# Mutating a minibinder against a PaaI family thioesterase

Our target was a PaaI family thioesterase: MEQGAGSVYSHNKEVPEMTGLEIIQGMQKGQFPPPPIAELLNFSLQSVTKGRVVFKGTPTWKCTNPMGTVHGGWYGTILDSTMACSVITELPPGKQFTTLEFKVNLIRPIPLNFEVFAEGKVIHLGNTTAVAEANIHDSKGKVYALGTSTGVIFSPRI

Our starting point was a 79-residue minibinder: MTDFEKARRILLAYYPDADPREIRAYLTSMLLALEDALQDDPSPVAYIDEDGRFRYVNGPSPLEPPPEVVELMLREARQ

Predicted structure:
Amino acid sequence: MEQGAGSVYSHNKEVPEMTGLEIIQGMQKGQFPPPPIAELLNFSLQSVTKGRVVFKGTPTWKCTNPMGTVHGGWYGTILDSTMACSVITELPPGKQFTTLEFKVNLIRPIPLNFEVFAEGKVIHLGNTTAVAEANIHDSKGKVYALGTSTGVIFSPRI
Amino acid sequence: MTDFEKARRILLAYYPDADPREIRAYLTSMLLALEDALQDDPSPVAYIDEDGRFRYVNGPSPLEPPPEVVELMLREARQ
């Protein structure tokens, strides 16, 4: 019987014992299913190191606003995922991260079906809060957006 | 009728099974990429090759517009 389709946190007993880096590396290597929104919006993990994560993404026509350009939400979602994953890679076993606020500066339109990279890094890692930043760029270094994020580190317990 | 709308009609006939919204979004992206290239951007995202085909610099296009569509869109971008 195949595994259930739950989240990596709800279906894998080893996850509470894993570091955040091991969890994100597991997603990159296909040991855990990717978050569904990454599949929906056509982006995936490219590289993972402690405090620094890169996603690659290619927005498709279903990611457009009514004017036919890439929706700001697509930029926001890939940046948010990248920053959150960057923070998670710094966390010890049993800690989770949830975003409280992120901001996006849209700089240039991303063409449809054009591959870009969202690169994030941790700026501040405290006991209860973390701050990360990220940018979206292409293979030639042209920048399409910038993001910053603040969130809360917590231990999910009864 | 604008050159954009002429291009859209041709491309819809070329891809009769495609969602019309996809065709419009593709042409909008093409227009923005061509406008960017015409402004002497040192790092353009697209070009027109020696055979008159529209190309992104970093990967394949999901559609292959005929040269007539490429010419219409280039005219639209120059306005």

The site lay mostly in the target's loops. P109, P111, L112 and F114 offered a hydrophobic surface, with W61 and G68 in another stretch and the lysines K140 and K142 adding positive charge. The binder met them with its second helix, its second strand and several loops.

Each design was made from the best so far, which we'll call the working design. All structures and binding effects here were computed, not measured, and may be mistaken.

## R21L/A25K

The first design, R21L/A25K, was predicted to bind far worse than the start. On the binder's second helix, R21 had rested against the target's W61, while A25 had grazed W61, T64, G68 and L112. The mutant could not be placed reliably. A long, charged lysine may have crowded that spot, though either mutation could have been responsible.

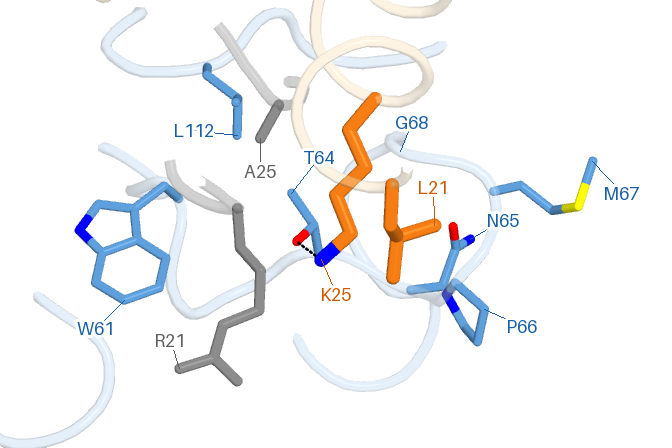
R21L/A25K near target W61, T64, G68 and L112, with old side chains in gray, new ones in orange and target residues in blue. Here and below, any dashes link polar atoms that lie close in one sampled model; a bond that most other predictions lack is treated as absent in the text.

## S29F/Y56L

With S29F/Y56L, the design was expected to be a much weaker binder. S29 on the helix and Y56 on the strand had each hydrogen-bonded to the backbone of target L112, and the tyrosine had also covered P111 and F114. Neither new side chain could form such a bond, but no dependable arrangement emerged to show which change mattered.

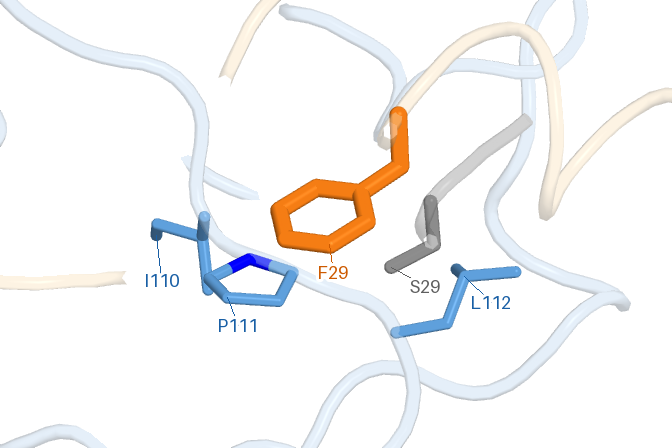
S29F beside target I110, P111 and L112.

## D19W/S43Y

Predicted binding also fell sharply with D19W/S43Y. Both were binder loop positions: D19 had leaned on target W61, and S43 had brushed K140 and K142. Perhaps the large aromatic rings did not fit, although the binder's position became too uncertain to tell.

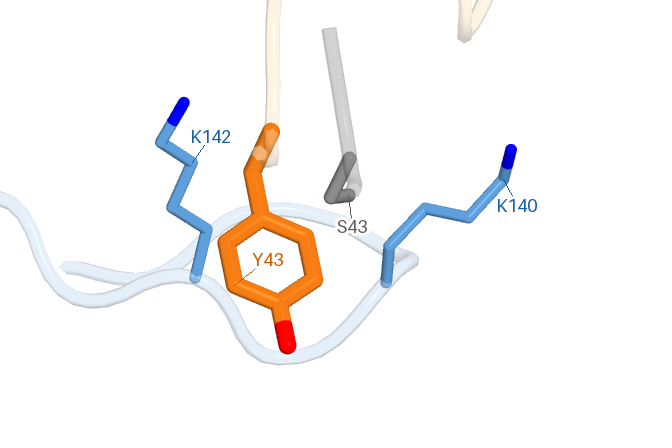
S43Y, laid onto the earlier design's pose, near target K140 and K142.

## V45Y/Y56V

Next came V45Y/Y56V, which was predicted to bind worse. In its loop, Y45 kept the valine's contacts with target P111 and F114, but V56 made no lasting contact. Binder N58 also lost its packing against F114, while P44 gained contact with target K142. Valine may simply have been too short at position 56.

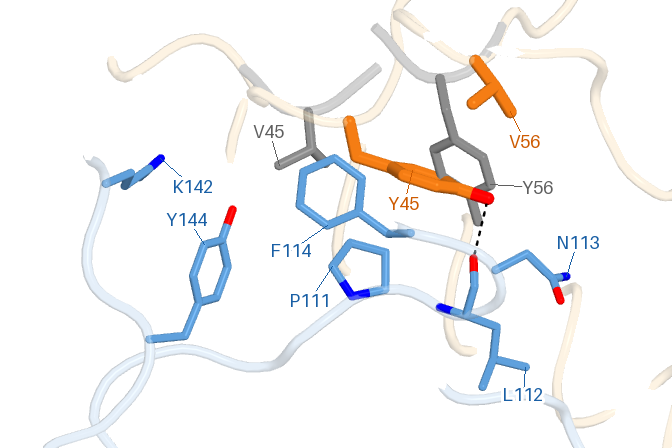
V45Y/Y56V with target P111, L112, F114 and K142.

## A25I

A25I alone was expected to make a far weaker binder. The helix alanine had sat just within reach of target W61, T64, G68 and L112, and with isoleucine no convincing complex formed. Together with the earlier lysine, this suggested room for only a small side chain.

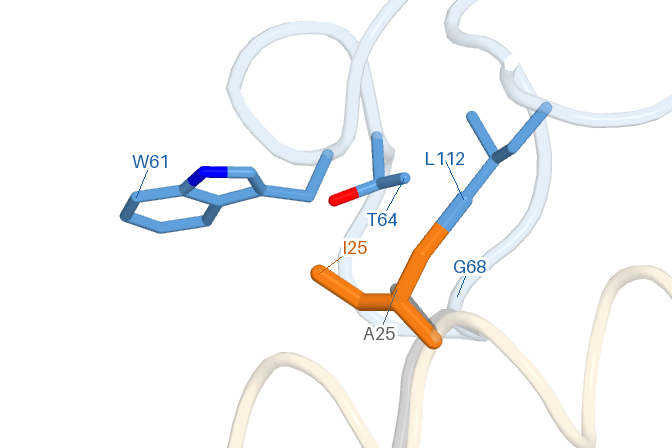
A25I among target W61, T64, G68 and L112.

## V45D

V45D left predicted binding about the same. The loop aspartate still lay against target P111 and F114, and added a salt bridge to K142 plus packing and a hydrogen bond with Y144. Elsewhere, binder D36 and D41 paired with target R108, and N58 hydrogen-bonded to target D138. However, D45 also sat near the negative D138, and repulsion may have offset those gains. The start remained the working design.

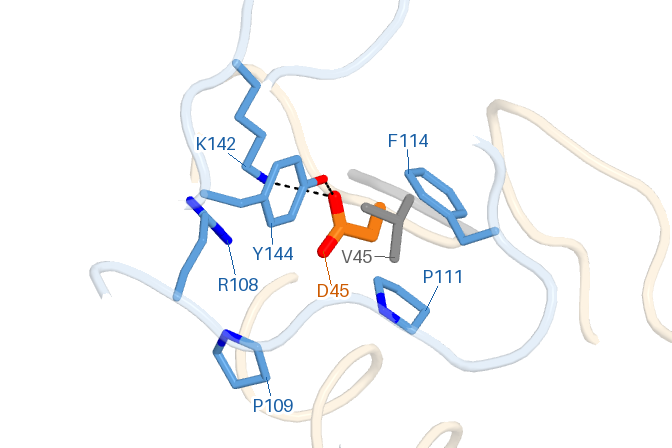
V45D with target R108, P111, F114, K142 and Y144.

## S29A/D36E

The S29A/D36E design was predicted to bind much worse. Both mutations lay in the second helix: alanine removed the hydroxyl suited to bonding with the target's L112 backbone, and glutamate lengthened the side chain that had paired with target K142. Without a trustworthy placement, their effects could not be separated.

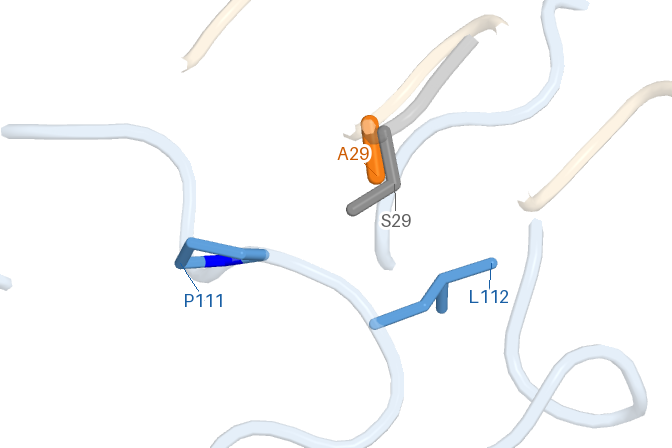
S29A next to target P111 and L112.

## R21F/V45L

A weaker binder was expected from R21F/V45L. Helix residue R21 had contacted target W61, and loop residue V45 had contacted P111 and F114. Hydrophobic replacements might seem suited to those partners, but the new contacts could not be established, leaving the loss unexplained.

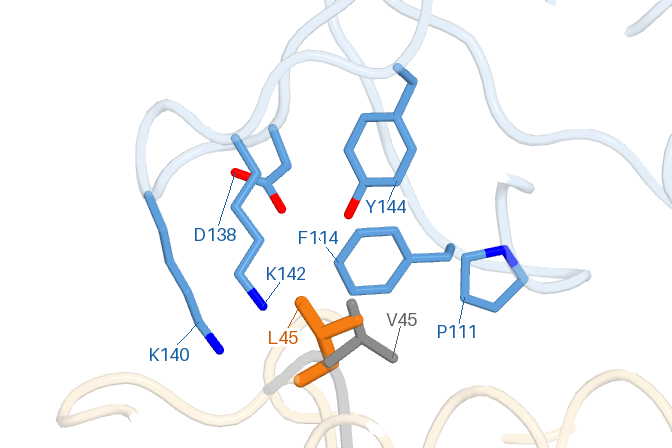
V45L near target P111, F114, K142 and Y144.

## P62Y

P62Y was predicted to bind worse. The binder's proline had nestled against target N113, whereas the tyrosine version found no clear position. Because proline restricts the backbone, it may have helped hold this loop in shape.

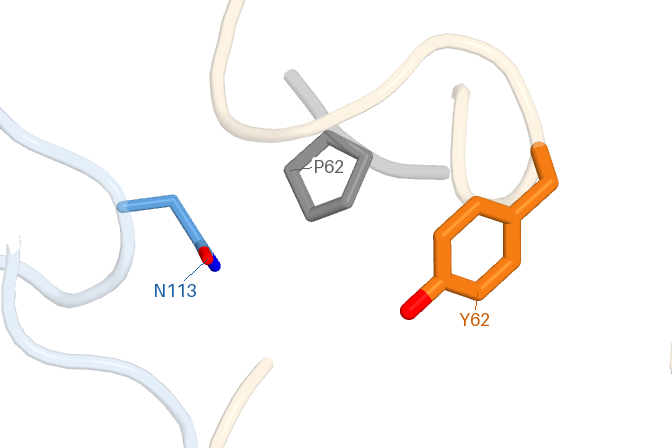
P62Y, laid onto the earlier design's pose, beside target N113.

## Y26F

With Y26F, the design was expected to be a stronger binder. This helix residue only skimmed target L112, with or without its hydroxyl, so its own contacts did not explain the gain. Binder V57 newly met target F114, hinting at an indirect adjustment. Y26F was carried into the working design.

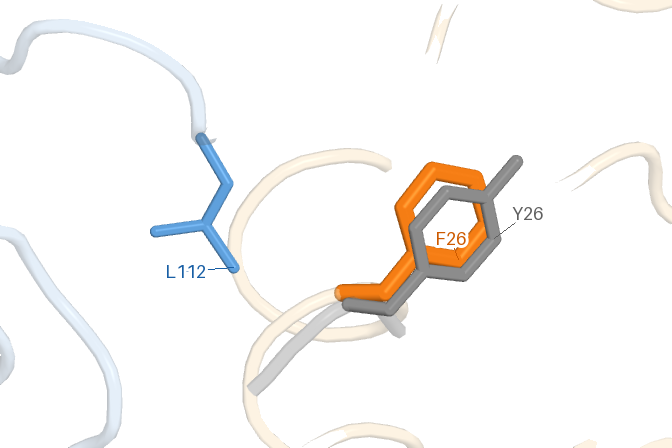
Y26F near target L112.

## T28V/V57S

Adding T28V/V57S gave a design predicted to bind better still. On the helix, valine lay against target G68 as threonine had, with a methyl replacing the hydroxyl. In the loop, serine retained only a faint contact with target F114. A less polar surface over G68 may have helped, but neither mutation was tested alone. Both joined the working design.

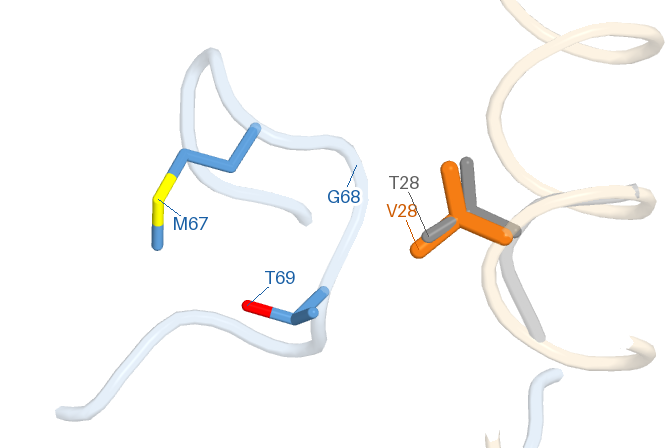
T28V with target M67, G68 and T69.

## R21V/N58V

Against that new working design, R21V/N58V was predicted to bind far worse. R21 had reached from the helix to target W61, while loop residue N58 had touched F114 and hydrogen-bonded to the backbone of E115. The mutant had no reliable placement, plausibly because valine offered less reach and no side-chain hydrogen bond.

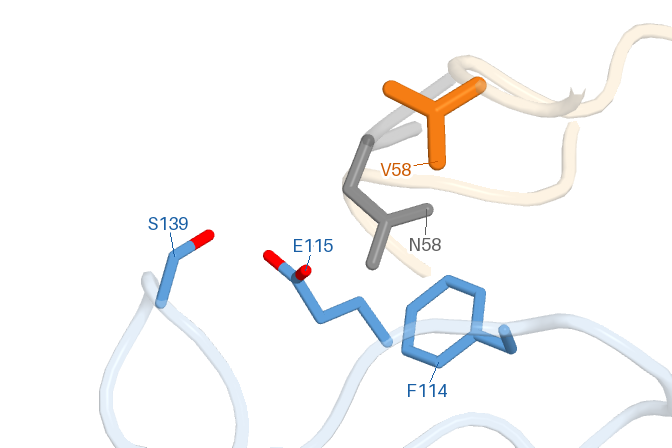
N58V, laid onto the earlier design's pose, near target F114, E115 and S139.

## D19W/N58D

D19W/N58D was likewise expected to be a much weaker binder, and its contacts were unresolved. Tryptophan again added bulk where the binder's loop had met target W61. Aspartate kept the shape of N58 but exchanged a hydrogen-bond donor for negative charge near target E115. Either change could have been costly.

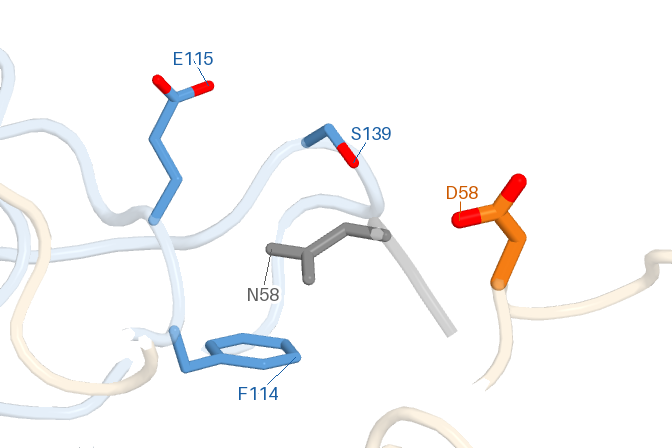
N58D, laid onto the earlier design's pose, with target F114, E115 and S139.

## S29D

The single mutation S29D made predicted binding far worse. The helix serine had fitted against target L112 and bonded to its backbone; with aspartate, no credible complex emerged. Recall that the designs carrying phenylalanine or alanine here also fared badly. None of these side chains could donate a hydrogen bond, which suggested a shared cause.

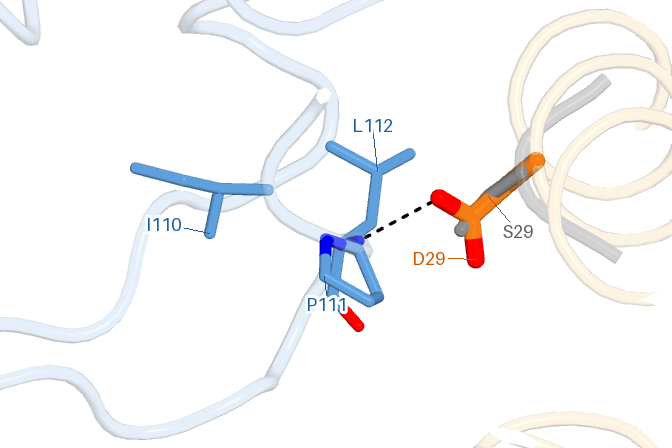
S29D beside target I110, P111 and L112.

## E35K

E35K was predicted to bind about as well as the working design. Neither side chain at this helix position engaged the target consistently, which probably explained why reversing the charge mattered so little. Binder P62 lost a contact with target L112, and the mutation was not kept.

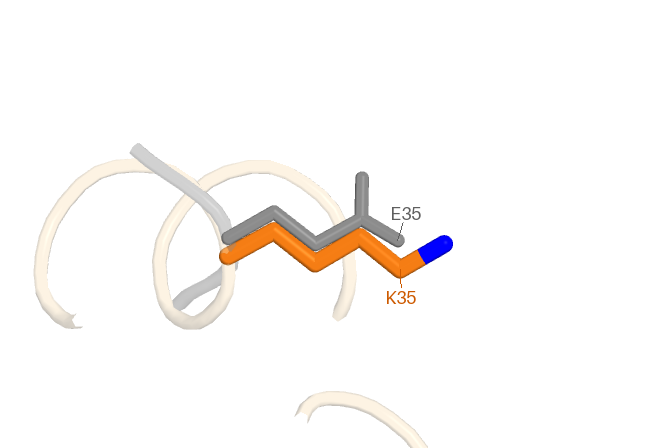
E35K, with no target residue close enough to be drawn.

## Y56L

On its own, Y56L was expected to give a stronger binder, and it entered the working design. The strand tyrosine had contacted target P111, L112 and F114 and hydrogen-bonded to the L112 backbone. Leucine instead settled against N113 and F114. Meanwhile, binder S43 gained packing against target K140, and R21 eased away from W61.

Leucine may have fitted well enough to make the hydrogen bond dispensable, while reaching farther than valine. This also pointed to S29F as the likelier problem in S29F/Y56L, although the background had since changed.

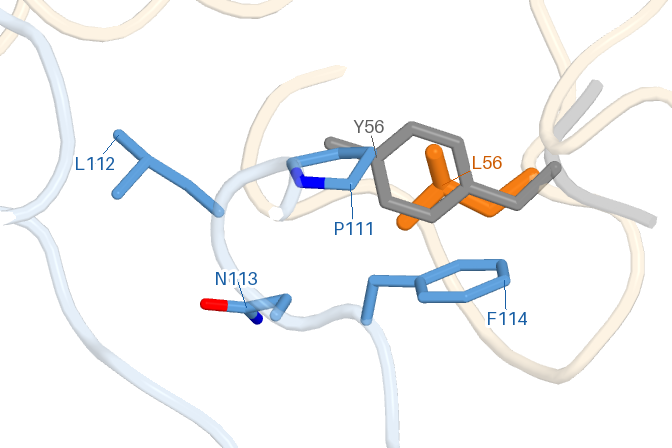
Y56L with target P111, L112, N113 and F114.

## R21E/P62K

R21E/P62K was predicted to bind far worse and was set aside. By now helix residue R21 only brushed target W61, while loop residue P62 lay against L112 and N113. The mutant's position was uncertain. Losing the proline's rigidity would fit the P62Y result, though the charge reversal may also have contributed.

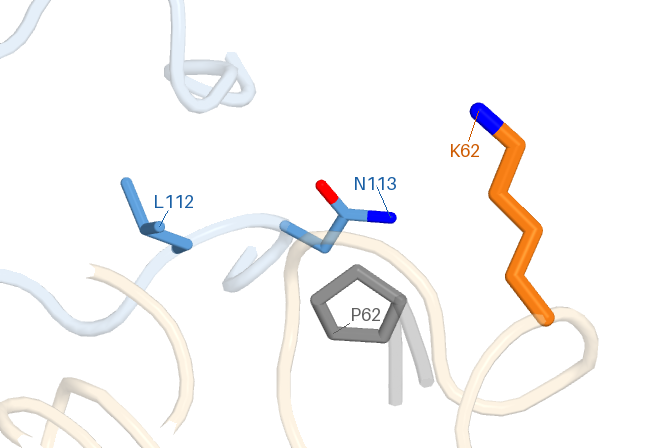
P62K, laid onto the earlier design's pose, near target L112 and N113.

## Y26F/T28V/Y56L/V57S

The best design overall carried Y26F/T28V/Y56L/V57S and was predicted to bind far better than the start, with a confidently modelled interface.

Its sequence was: MTDFEKARRILLAYYPDADPREIRAFLVSMLLALEDALQDDPSPVAYIDEDGRFRLSNGPSPLEPPPEVVELMLREARQ

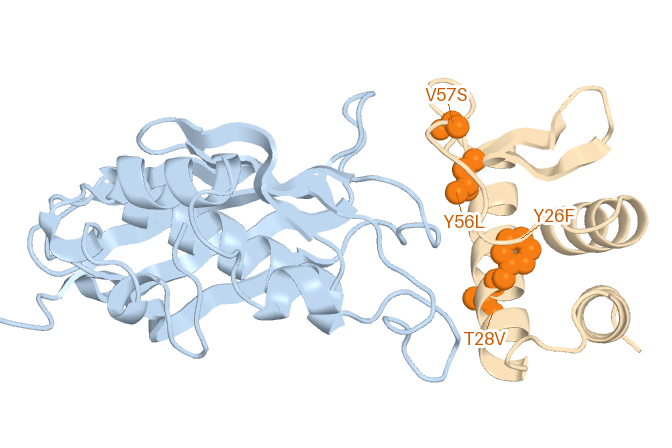
The whole final complex, with the target in pale blue, the binder in pale orange and side chains that differ from the start as orange spheres.

So what did this target want from a binder? The predictions favored moderately sized hydrophobic side chains along its loops: binder V28 against target G68, L32 against P109, V45 against P111 and F114, L56 against N113 and F114, and P62 against L112 and N113. Position 45 also tolerated aspartate, and phenylalanine was preferred to tyrosine at 26.

The favored polar contacts ran from binder S29 and N58 to the target backbone at L112 and E115, respectively. Around them, binder D36 formed a salt bridge with K142, S43 met K140 and bonded through the backbone with K142, and D19 and E22 rested against W61.

The clearest things to avoid, according to the predictions, were added bulk at binder A25 and replacing S29 or P62. Designs that changed D19, R21 or N58, or shortened position 56 to valine, were also expected to be weaker binders, but each carried a second mutation, so those warnings were less certain.